# An antibody at the helical face of a bacterial response regulator

An arginine projects from a helix of the target and meets acidic and aromatic side chains in the starting antibody. The target is a bacterial response regulator receiver modulated diguanylate cyclase, and the binder is an Fv made of heavy and light variable domains.

Target sequence: MDTKKVVLVVDDVPEIIEVITTVLSRDNIESIVATSGHEGIDMAKKHKPNLILLDFKMPDMDGAETLQKLRQDPETKDIKVIFLTAFGDIKKLEMEMEPEHAAVIGNTPVLQKGGDIGVLRDTIRKYLEM

Starting design: VH: QVQLVESGGGVVRPGRSLRLSCAASGFTFSSSDMNWVRQAPGKGLEWVAYINSDGSAKYYRDSVKGRFTISRDDSKNTLYLQMNSLRTEDTAVYYCAREDLLSTSSGHGYFAMDVWGLGTTVTVSS VL: DIVMTQSPLSLSVTPGEPASISCRSSQSKLPAGKKLYVDWYLQKPGHSPQLLIYLISNRASGVPDRFSGSGSGTEYTLKISRVEAEDVGVYYCMQDDNGRSTFGQGTKLEIK

Predicted structure:
Amino acid sequence: MDTKKVVLVVDDVPEIIEVITTVLSRDNIESIVATSGHEGIDMAKKHKPNLILLDFKMPDMDGAETLQKLRQDPETKDIKVIFLTAFGDIKKLEMEMEPEHAAVIGNTPVLQKGGDIGVLRDTIRKYLEM
Amino acid sequence: QVQLVESGGGVVRPGRSLRLSCAASGFTFSSSDMNWVRQAPGKGLEWVAYINSDGSAKYYRDSVKGRFTISRDDSKNTLYLQMNSLRTEDTAVYYCAREDLLSTSSGHGYFAMDVWGLGTTVTVSS
Amino acid sequence: DIVMTQSPLSLSVTPGEPASISCRSSQSKLPAGKKLYVDWYLQKPGHSPQLLIYLISNRASGVPDRFSGSGSGTEYTLKISRVEAEDVGVYYCMQDDNGRSTFGQGTKLEIK
């Protein structure tokens, strides 16, 4: 009767999606995927996942704008989010962050998608309260 | 050096229990997924059980479900297999194997059993 | 349940000659363009198994380039371009299905 946890992965890179969904599967976590910010918002409303892994840099609608829209909608505003960044970008992001992005991002956690897989797994399981 | 060493094998009668241990060294045990694989005398390899890095997911071959329990103690860098209600068909060398995320030619990661122990022998006979 | 079927089950090869081992999965439904997660292991006489090839075609660390893997759909092949005496042992294919592994029966390779 235990409810299986569901994670929405929003990333426009298929190879990243495959790695993350494989990791989630090994941990008995159900995954759903979206390849754009717009699809991510649609899937979040449709499926009400327990957690969203959200790519920070995407064409058209980036992660910050996607998060802003999720927080504005009562159906999705409380869904937990973790941002994903490319390897090596976390320090550059911190140094070059625009003030308007900082206000939207707030205390949302950030993970490197090419970093330590153990940290990625531990962080996801922590936010799913597993 | 990355190393896995199994212990706890022996000769027991059917219906009895044994607990196998696999001591890990030379890597971050708490970040690895682990497997037990067995090999009956003169036979091929047979997967037995899987445990993920934090123990939240465990999988078993059908023939051992309900009798065998895989577990880990990360503070001791040790993998376990509790084998209850042993049968003669469980007679085998038991290997532990580490799964790690390996690089592929396309740049993706892939889980594979890249390090194996030396094995410990379990004989179940009347 | 998945069954992995190896062919041949036994090979006798003259040193320097090629060898080929095939492995077929019983999995009948596969989305177009999808590949199975197939690995190859070698167990030399008196030794533990060792990873040889992972995800169809990637050689594990220390594996010579005379070993190659290929395949798609339900058919997968391990090739040795020039068999050497140290290649003697039993070769296993294995399919991984979300942490559940299924080995083939094994192929024994011997030197003539």

That arginine is the target's Arg26. Numbering runs sequentially along each chain, without an antibody numbering scheme. Binder residues are marked heavy or light, and all others belong to the target. Every structure and binding outcome here comes from computer prediction, not from measurement.

## The heavy chain around Arg26 and Ile117

What happens when heavy leucine 101 changes to arginine? The variant comes out behind the starting design in the prediction. The leucine, in CDR-H3, rests against Ile117, whereas with arginine the antibody cannot be placed reliably. A charged group is probably a poor partner for this hydrophobic spot.

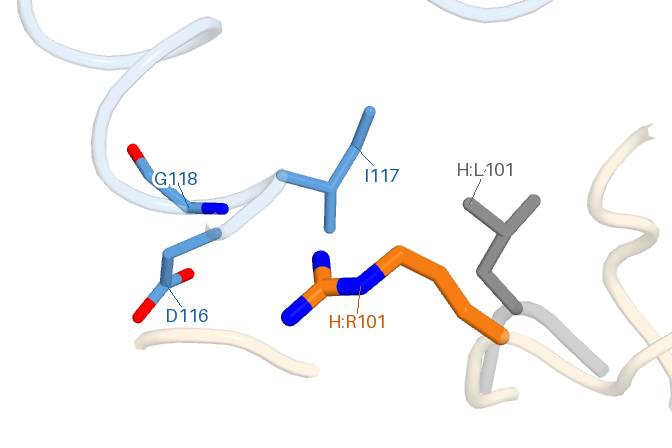
Heavy leucine 101 (gray) to arginine (orange), overlaid on the earlier pose beside the target's Asp116, Ile117 and Gly118 (blue). Here and below, any dashes link polar atoms that lie close in one sampled model; only those that persist from model to model count as bonds in the text.

How does changing heavy tyrosine 50 to lysine compare? It also falls behind the start. This CDR-H2 tyrosine lies against Arg26, and the lysine variant has no dependable modelled position. The change likely trades a useful packing surface for repulsion between positive charges.

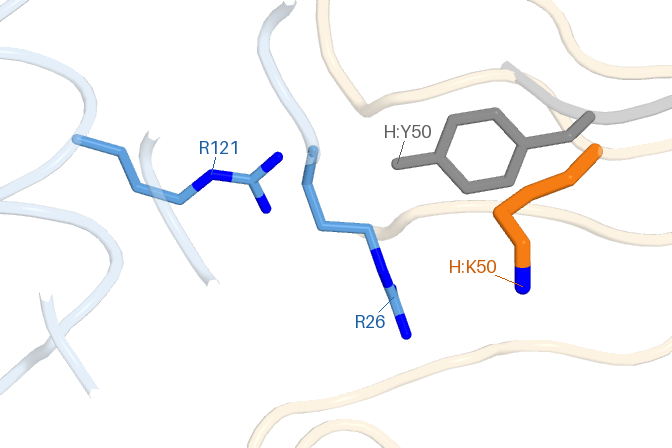
Heavy tyrosine 50 to lysine, with the target's Arg26 and Arg121.

What follows from changing heavy phenylalanine 111 to tyrosine? The prediction puts it behind. The CDR-H3 phenylalanine nestles against Val23, Arg26 and Arg121, and with tyrosine the docking becomes uncertain. Tyrosine adds only a hydroxyl, which may lack room or a hydrogen-bonding partner here.

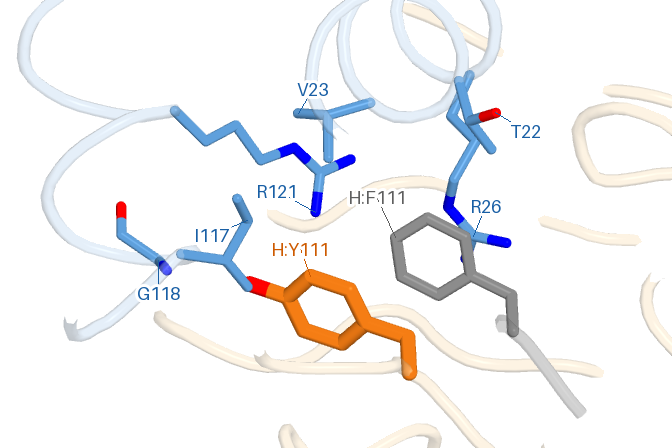
Heavy phenylalanine 111 to tyrosine, among target residues including Val23, Arg26 and Arg121.

Where does heavy alanine 57 to lysine land? It comes out behind, so the start remains the best design so far. The alanine touches Asp27. Although lysine could in principle pair with that acid, no trustworthy complex emerges, perhaps because a long, positive side chain sits badly near Arg26.

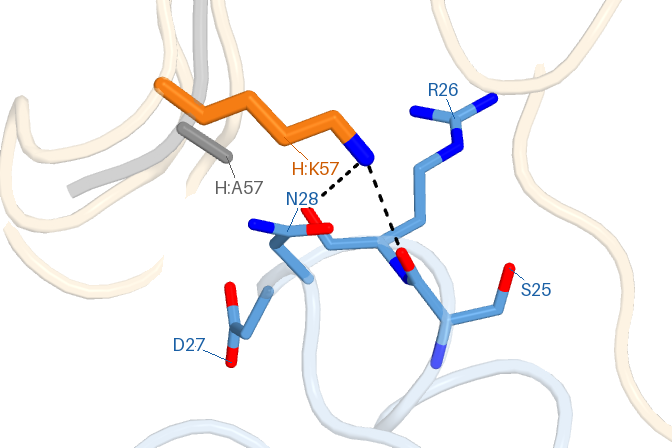
Heavy alanine 57 to lysine, beside the target's Ser25 through Asn28.

## CDR-H2 beside Arg125 and Asp27

What is the effect of changing heavy aspartate 54 to serine? This variant comes out far ahead in the prediction and becomes the best design so far. The aspartate forms a salt bridge with Arg125, while serine only rests against it. Elsewhere, heavy Asn52 gains a hydrogen bond to the Arg26 backbone, light Asn98 gains bonds to the Ser25 and Arg26 backbone, and heavy Ala57 loses its packing with Asp27. Losing a salt bridge does not itself explain the gain, but the smaller, neutral residue may let the loops settle more favorably.

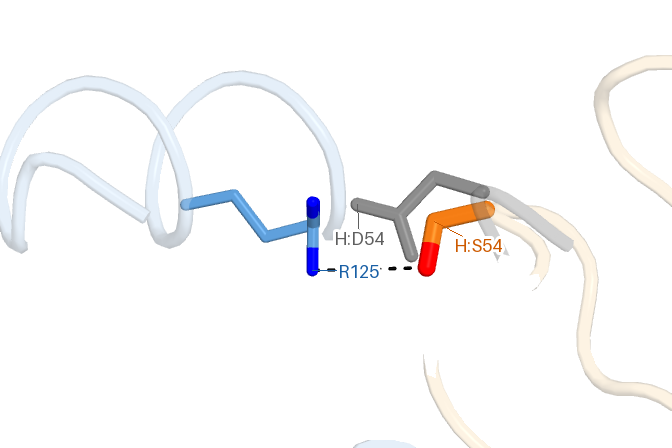
Heavy aspartate 54 to serine, with the target's Arg125.

With heavy Ser54 carried forward, how does heavy alanine 57 to serine fare? It comes out about level and is not kept. The alanine now only grazes Arg26 and Asn28, while serine hydrogen-bonds to the Arg26 backbone. A small residue seems to fit, though the new bond may merely repay the cost of taking a hydroxyl out of water.

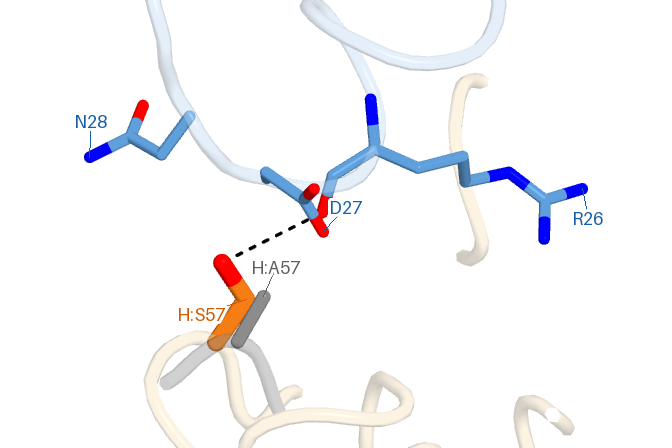
Heavy alanine 57 to serine, near the target's Arg26, Asp27 and Asn28.

## Both chains along the Glu15 to Arg26 helix

What does changing light glycine 99 to tyrosine do? It puts the variant far behind the best design so far. This CDR-L3 glycine just brushes Arg26, yet with tyrosine the prediction finds no reliable arrangement. The loop may have no space for a ring.

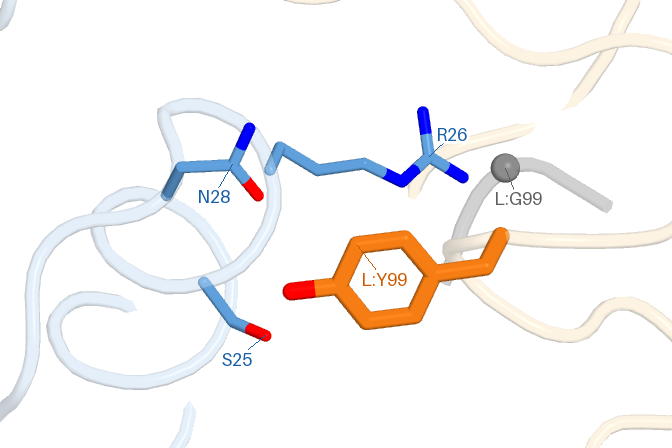
Light glycine 99 to tyrosine, overlaid on the earlier pose near the target's Ser25, Arg26 and Asn28.

How does the design respond to heavy aspartate 33 to serine? It drops far behind in the prediction. This CDR-H1 aspartate forms salt bridges with Arg26 and Arg121, and the serine variant cannot be positioned with confidence. A neutral hydroxyl apparently cannot replace a negative charge between these arginines.

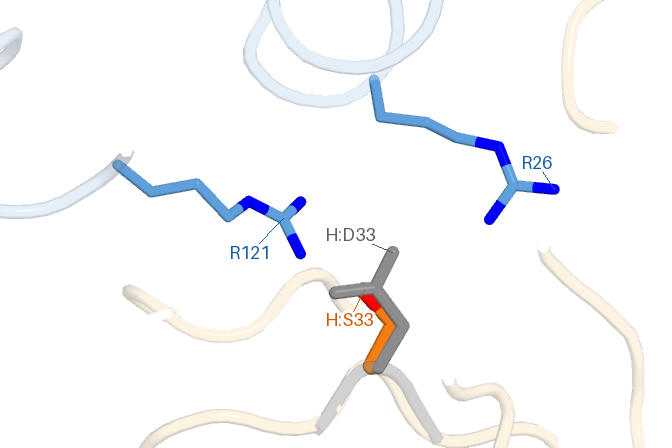
Heavy aspartate 33 to serine, overlaid on the earlier pose with the target's Arg26 and Arg121.

What about heavy histidine 108 to arginine? The result is roughly a tie, and histidine stays. Histidine lies against Glu15 and Glu18. Arginine keeps the Glu18 contact and forms a salt bridge there, but heavy Asn52 loses its bond to the Arg26 backbone. The gains and losses plausibly cancel.

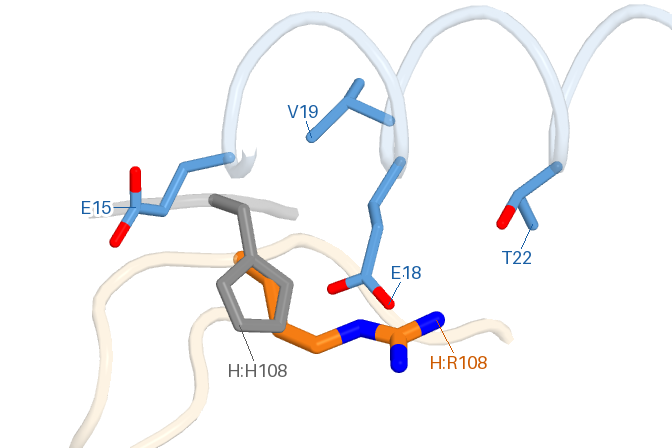
Heavy histidine 108 to arginine, with the target's Glu15, Glu18, Val19 and Thr22.

Where does light glycine 99 to isoleucine place? It comes out far behind. Glycine's faint touch on Arg26 gives way to a complex too uncertain to interpret. Since branched and aromatic replacements both fare poorly, the loop probably depends on glycine's small size or on the backbone angles it allows.

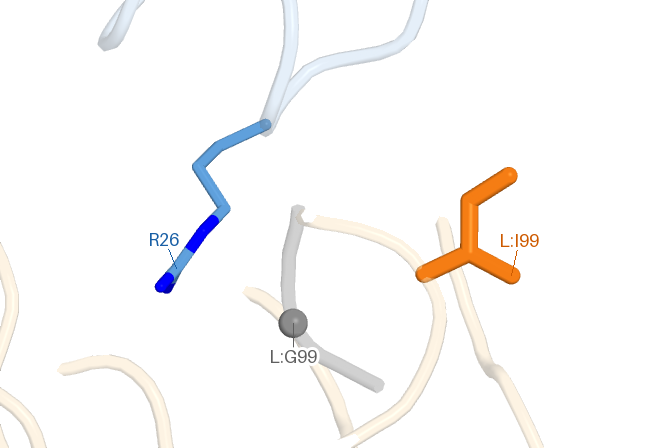
Light glycine 99 to isoleucine, overlaid on the earlier pose beside the target's Arg26.

What comes of changing light asparagine 98 to isoleucine? The prediction places it far behind. The asparagine sits against Ser25 and hydrogen-bonds to it, as well as to the backbone of Ser25 and Arg26. An isoleucine side chain can make none of these bonds, which may be why no clear docking is found.

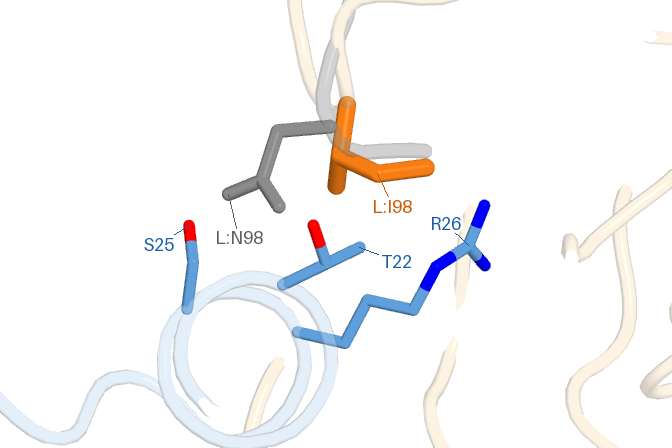
Light asparagine 98 to isoleucine, with the target's Thr22, Ser25 and Arg26.

## CDR-H1 and CDR-H3 between Asp116 and Arg26

How does heavy serine 31 to histidine turn out? It comes out ahead and is carried forward. Serine scarcely reaches Asp116, Gly118 and Arg121, whereas histidine hydrogen-bonds to Asp116 and lies against Gly118. The larger polar ring appears to span a gap that serine leaves open.

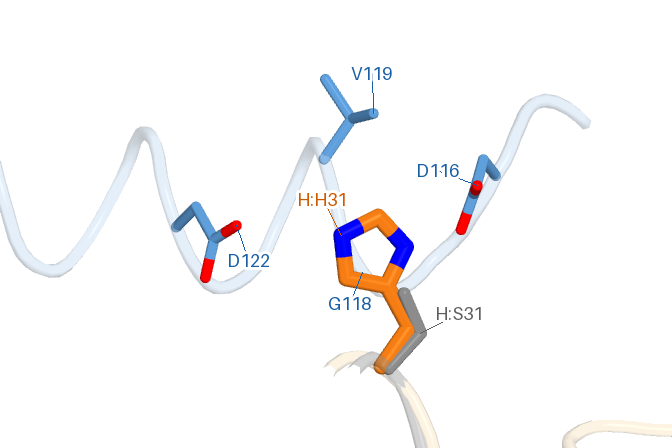
Heavy serine 31 to histidine, with the target's Asp116, Gly118, Val119 and Asp122.

What happens on changing heavy glutamate 99 to aspartate? The variant moves ahead in the prediction and becomes the best design so far. Either acid forms a salt bridge with Arg26, but with aspartate, heavy Tyr110 also settles against Thr22. The shorter side chain may preserve the charge pairing while letting CDR-H3 fit more closely.

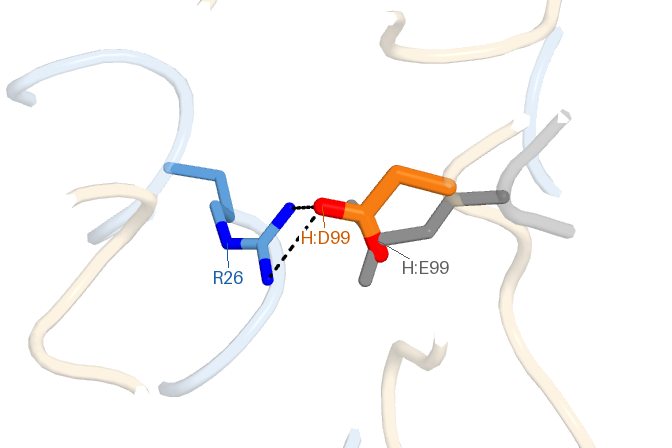
Heavy glutamate 99 to aspartate, with the target's Arg26.

On that design, what does heavy aspartate 33 to alanine do? It comes out far behind. Alanine removes the carboxylate that bridges Arg26 and Arg121, and the antibody's placement becomes unreliable. Together with the serine variant, this suggests that the position needs its charge.

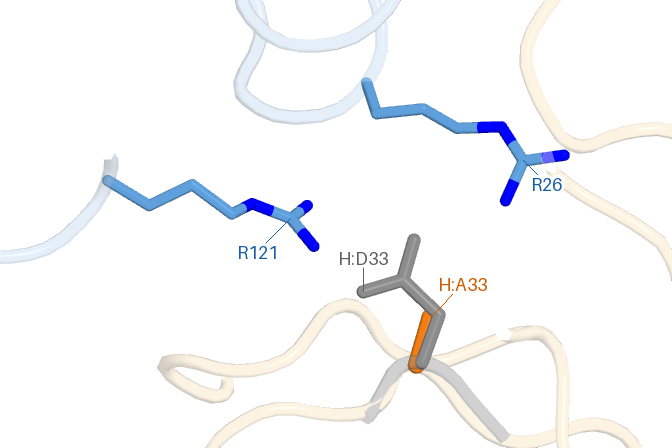
Heavy aspartate 33 to alanine, overlaid on the earlier pose with the target's Arg26 and Arg121.

## CDR-H2 facing Arg26, Arg121 and Arg125

How does heavy tyrosine 50 to glutamine compare? It lands far behind the best design so far. Glutamine still touches Arg26, but heavy Asn52 loses its bond to the Arg26 backbone, light Asn98 its bond to the Ser25 backbone, and heavy Tyr110 its contact with Thr22. The ring, missing from the lysine variant too, seems to support the surrounding interface.

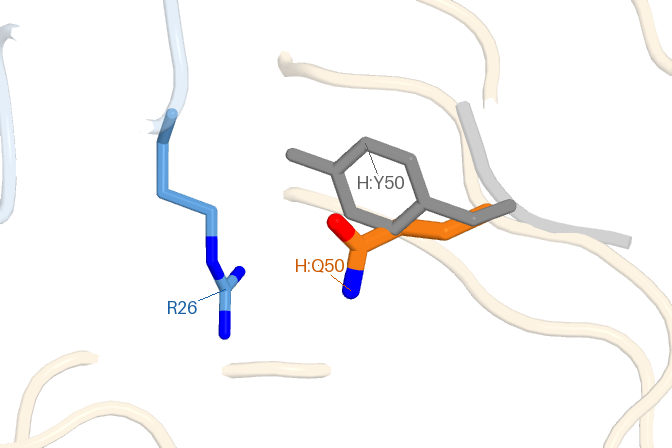
Heavy tyrosine 50 to glutamine, with the target's Arg26.

What results from heavy serine 56 to tryptophan? In the prediction, this variant comes out far behind. Serine hydrogen-bonds to Arg125, while tryptophan leans on Met130 instead. Heavy His108 gains contact with Val19, but heavy Tyr110 leaves Thr22, and the backbone bonds from heavy Asn52 to Arg26 and light Asn98 to Ser25 disappear. The bulky ring may shift the antibody across the site.

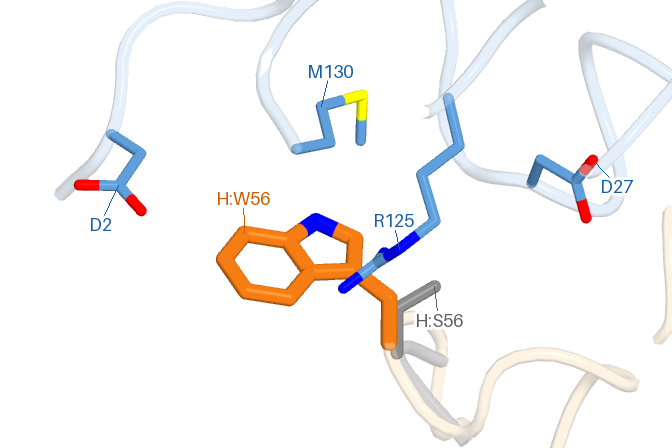
Heavy serine 56 to tryptophan, with the target's Asp2, Asp27, Arg125 and Met130.

How does heavy serine 53 to aspartate fare? It comes out behind and is not kept. In the best design so far, the serine only skims Arg121. Aspartate presses against Arg121 and forms salt bridges with it and Arg125, but also approaches the negative Asp27 and Asp122. Heavy Ala57 regains Asp27 and heavy Tyr59 bonds to the Ser25 and Arg26 backbone, while heavy His31 loses Asp116 and Gly118 and heavy Asn52 loses its backbone bond. Repulsion and lost contacts probably outweigh the additions.

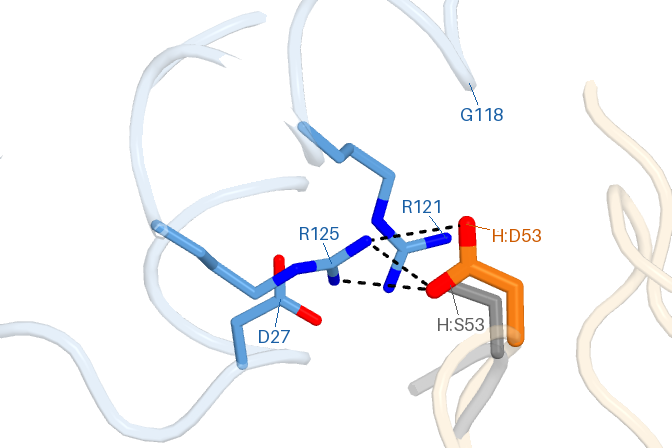
Heavy serine 53 to aspartate, with the target's Asp27, Gly118, Arg121 and Arg125.

## The whole interface

The best design overall carries three heavy-chain changes: serine 31 to histidine, aspartate 54 to serine and glutamate 99 to aspartate. It comes out far ahead of the start, with a confidently predicted interface.

Final design: VH: QVQLVESGGGVVRPGRSLRLSCAASGFTFSHSDMNWVRQAPGKGLEWVAYINSSGSAKYYRDSVKGRFTISRDDSKNTLYLQMNSLRTEDTAVYYCARDDLLSTSSGHGYFAMDVWGLGTTVTVSS VL: DIVMTQSPLSLSVTPGEPASISCRSSQSKLPAGKKLYVDWYLQKPGHSPQLLIYLISNRASGVPDRFSGSGSGTEYTLKISRVEAEDVGVYYCMQDDNGRSTFGQGTKLEIK

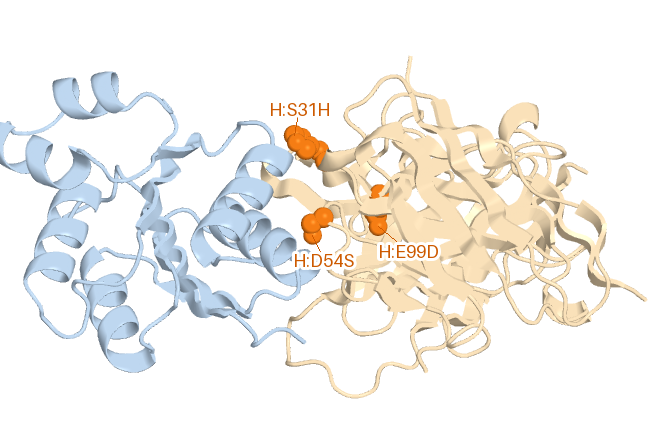
The final complex, with the target pale blue, the binder pale orange and the side chains that differ from the start as orange spheres.

The predictions favor a binder that surrounds Arg26 with acids and rings. Heavy Asp33, heavy Asp99 and light Asp96 supply the negative charge, with heavy Asp33 also reaching Arg121, while heavy Tyr50 and heavy Phe111 supply the packing. Heavy Asn52 and light Asn98 hold the nearby target backbone through their amides, and light position 99 does best as glycine.

Farther out, the predictions favor hydrophobic heavy Leu101 against Val19 and Ile117, heavy His31 reaching Asp116, and small, neutral serines at heavy positions 53, 54 and 56. Heavy position 57 accepts alanine or serine, and heavy position 108 histidine or arginine.

They disfavor neutralizing heavy Asp33, removing the ring of heavy Tyr50, adding a hydroxyl to heavy Phe111, and making light Asn98 hydrophobic. Positive charge at heavy positions 50, 57 or 101 and bulk at heavy position 56 or light position 99 also fare poorly. Although the site is rich in arginine, acids are favored only in particular places: at heavy positions 53 and 54, serine comes out ahead of an aspartate that pairs with the target.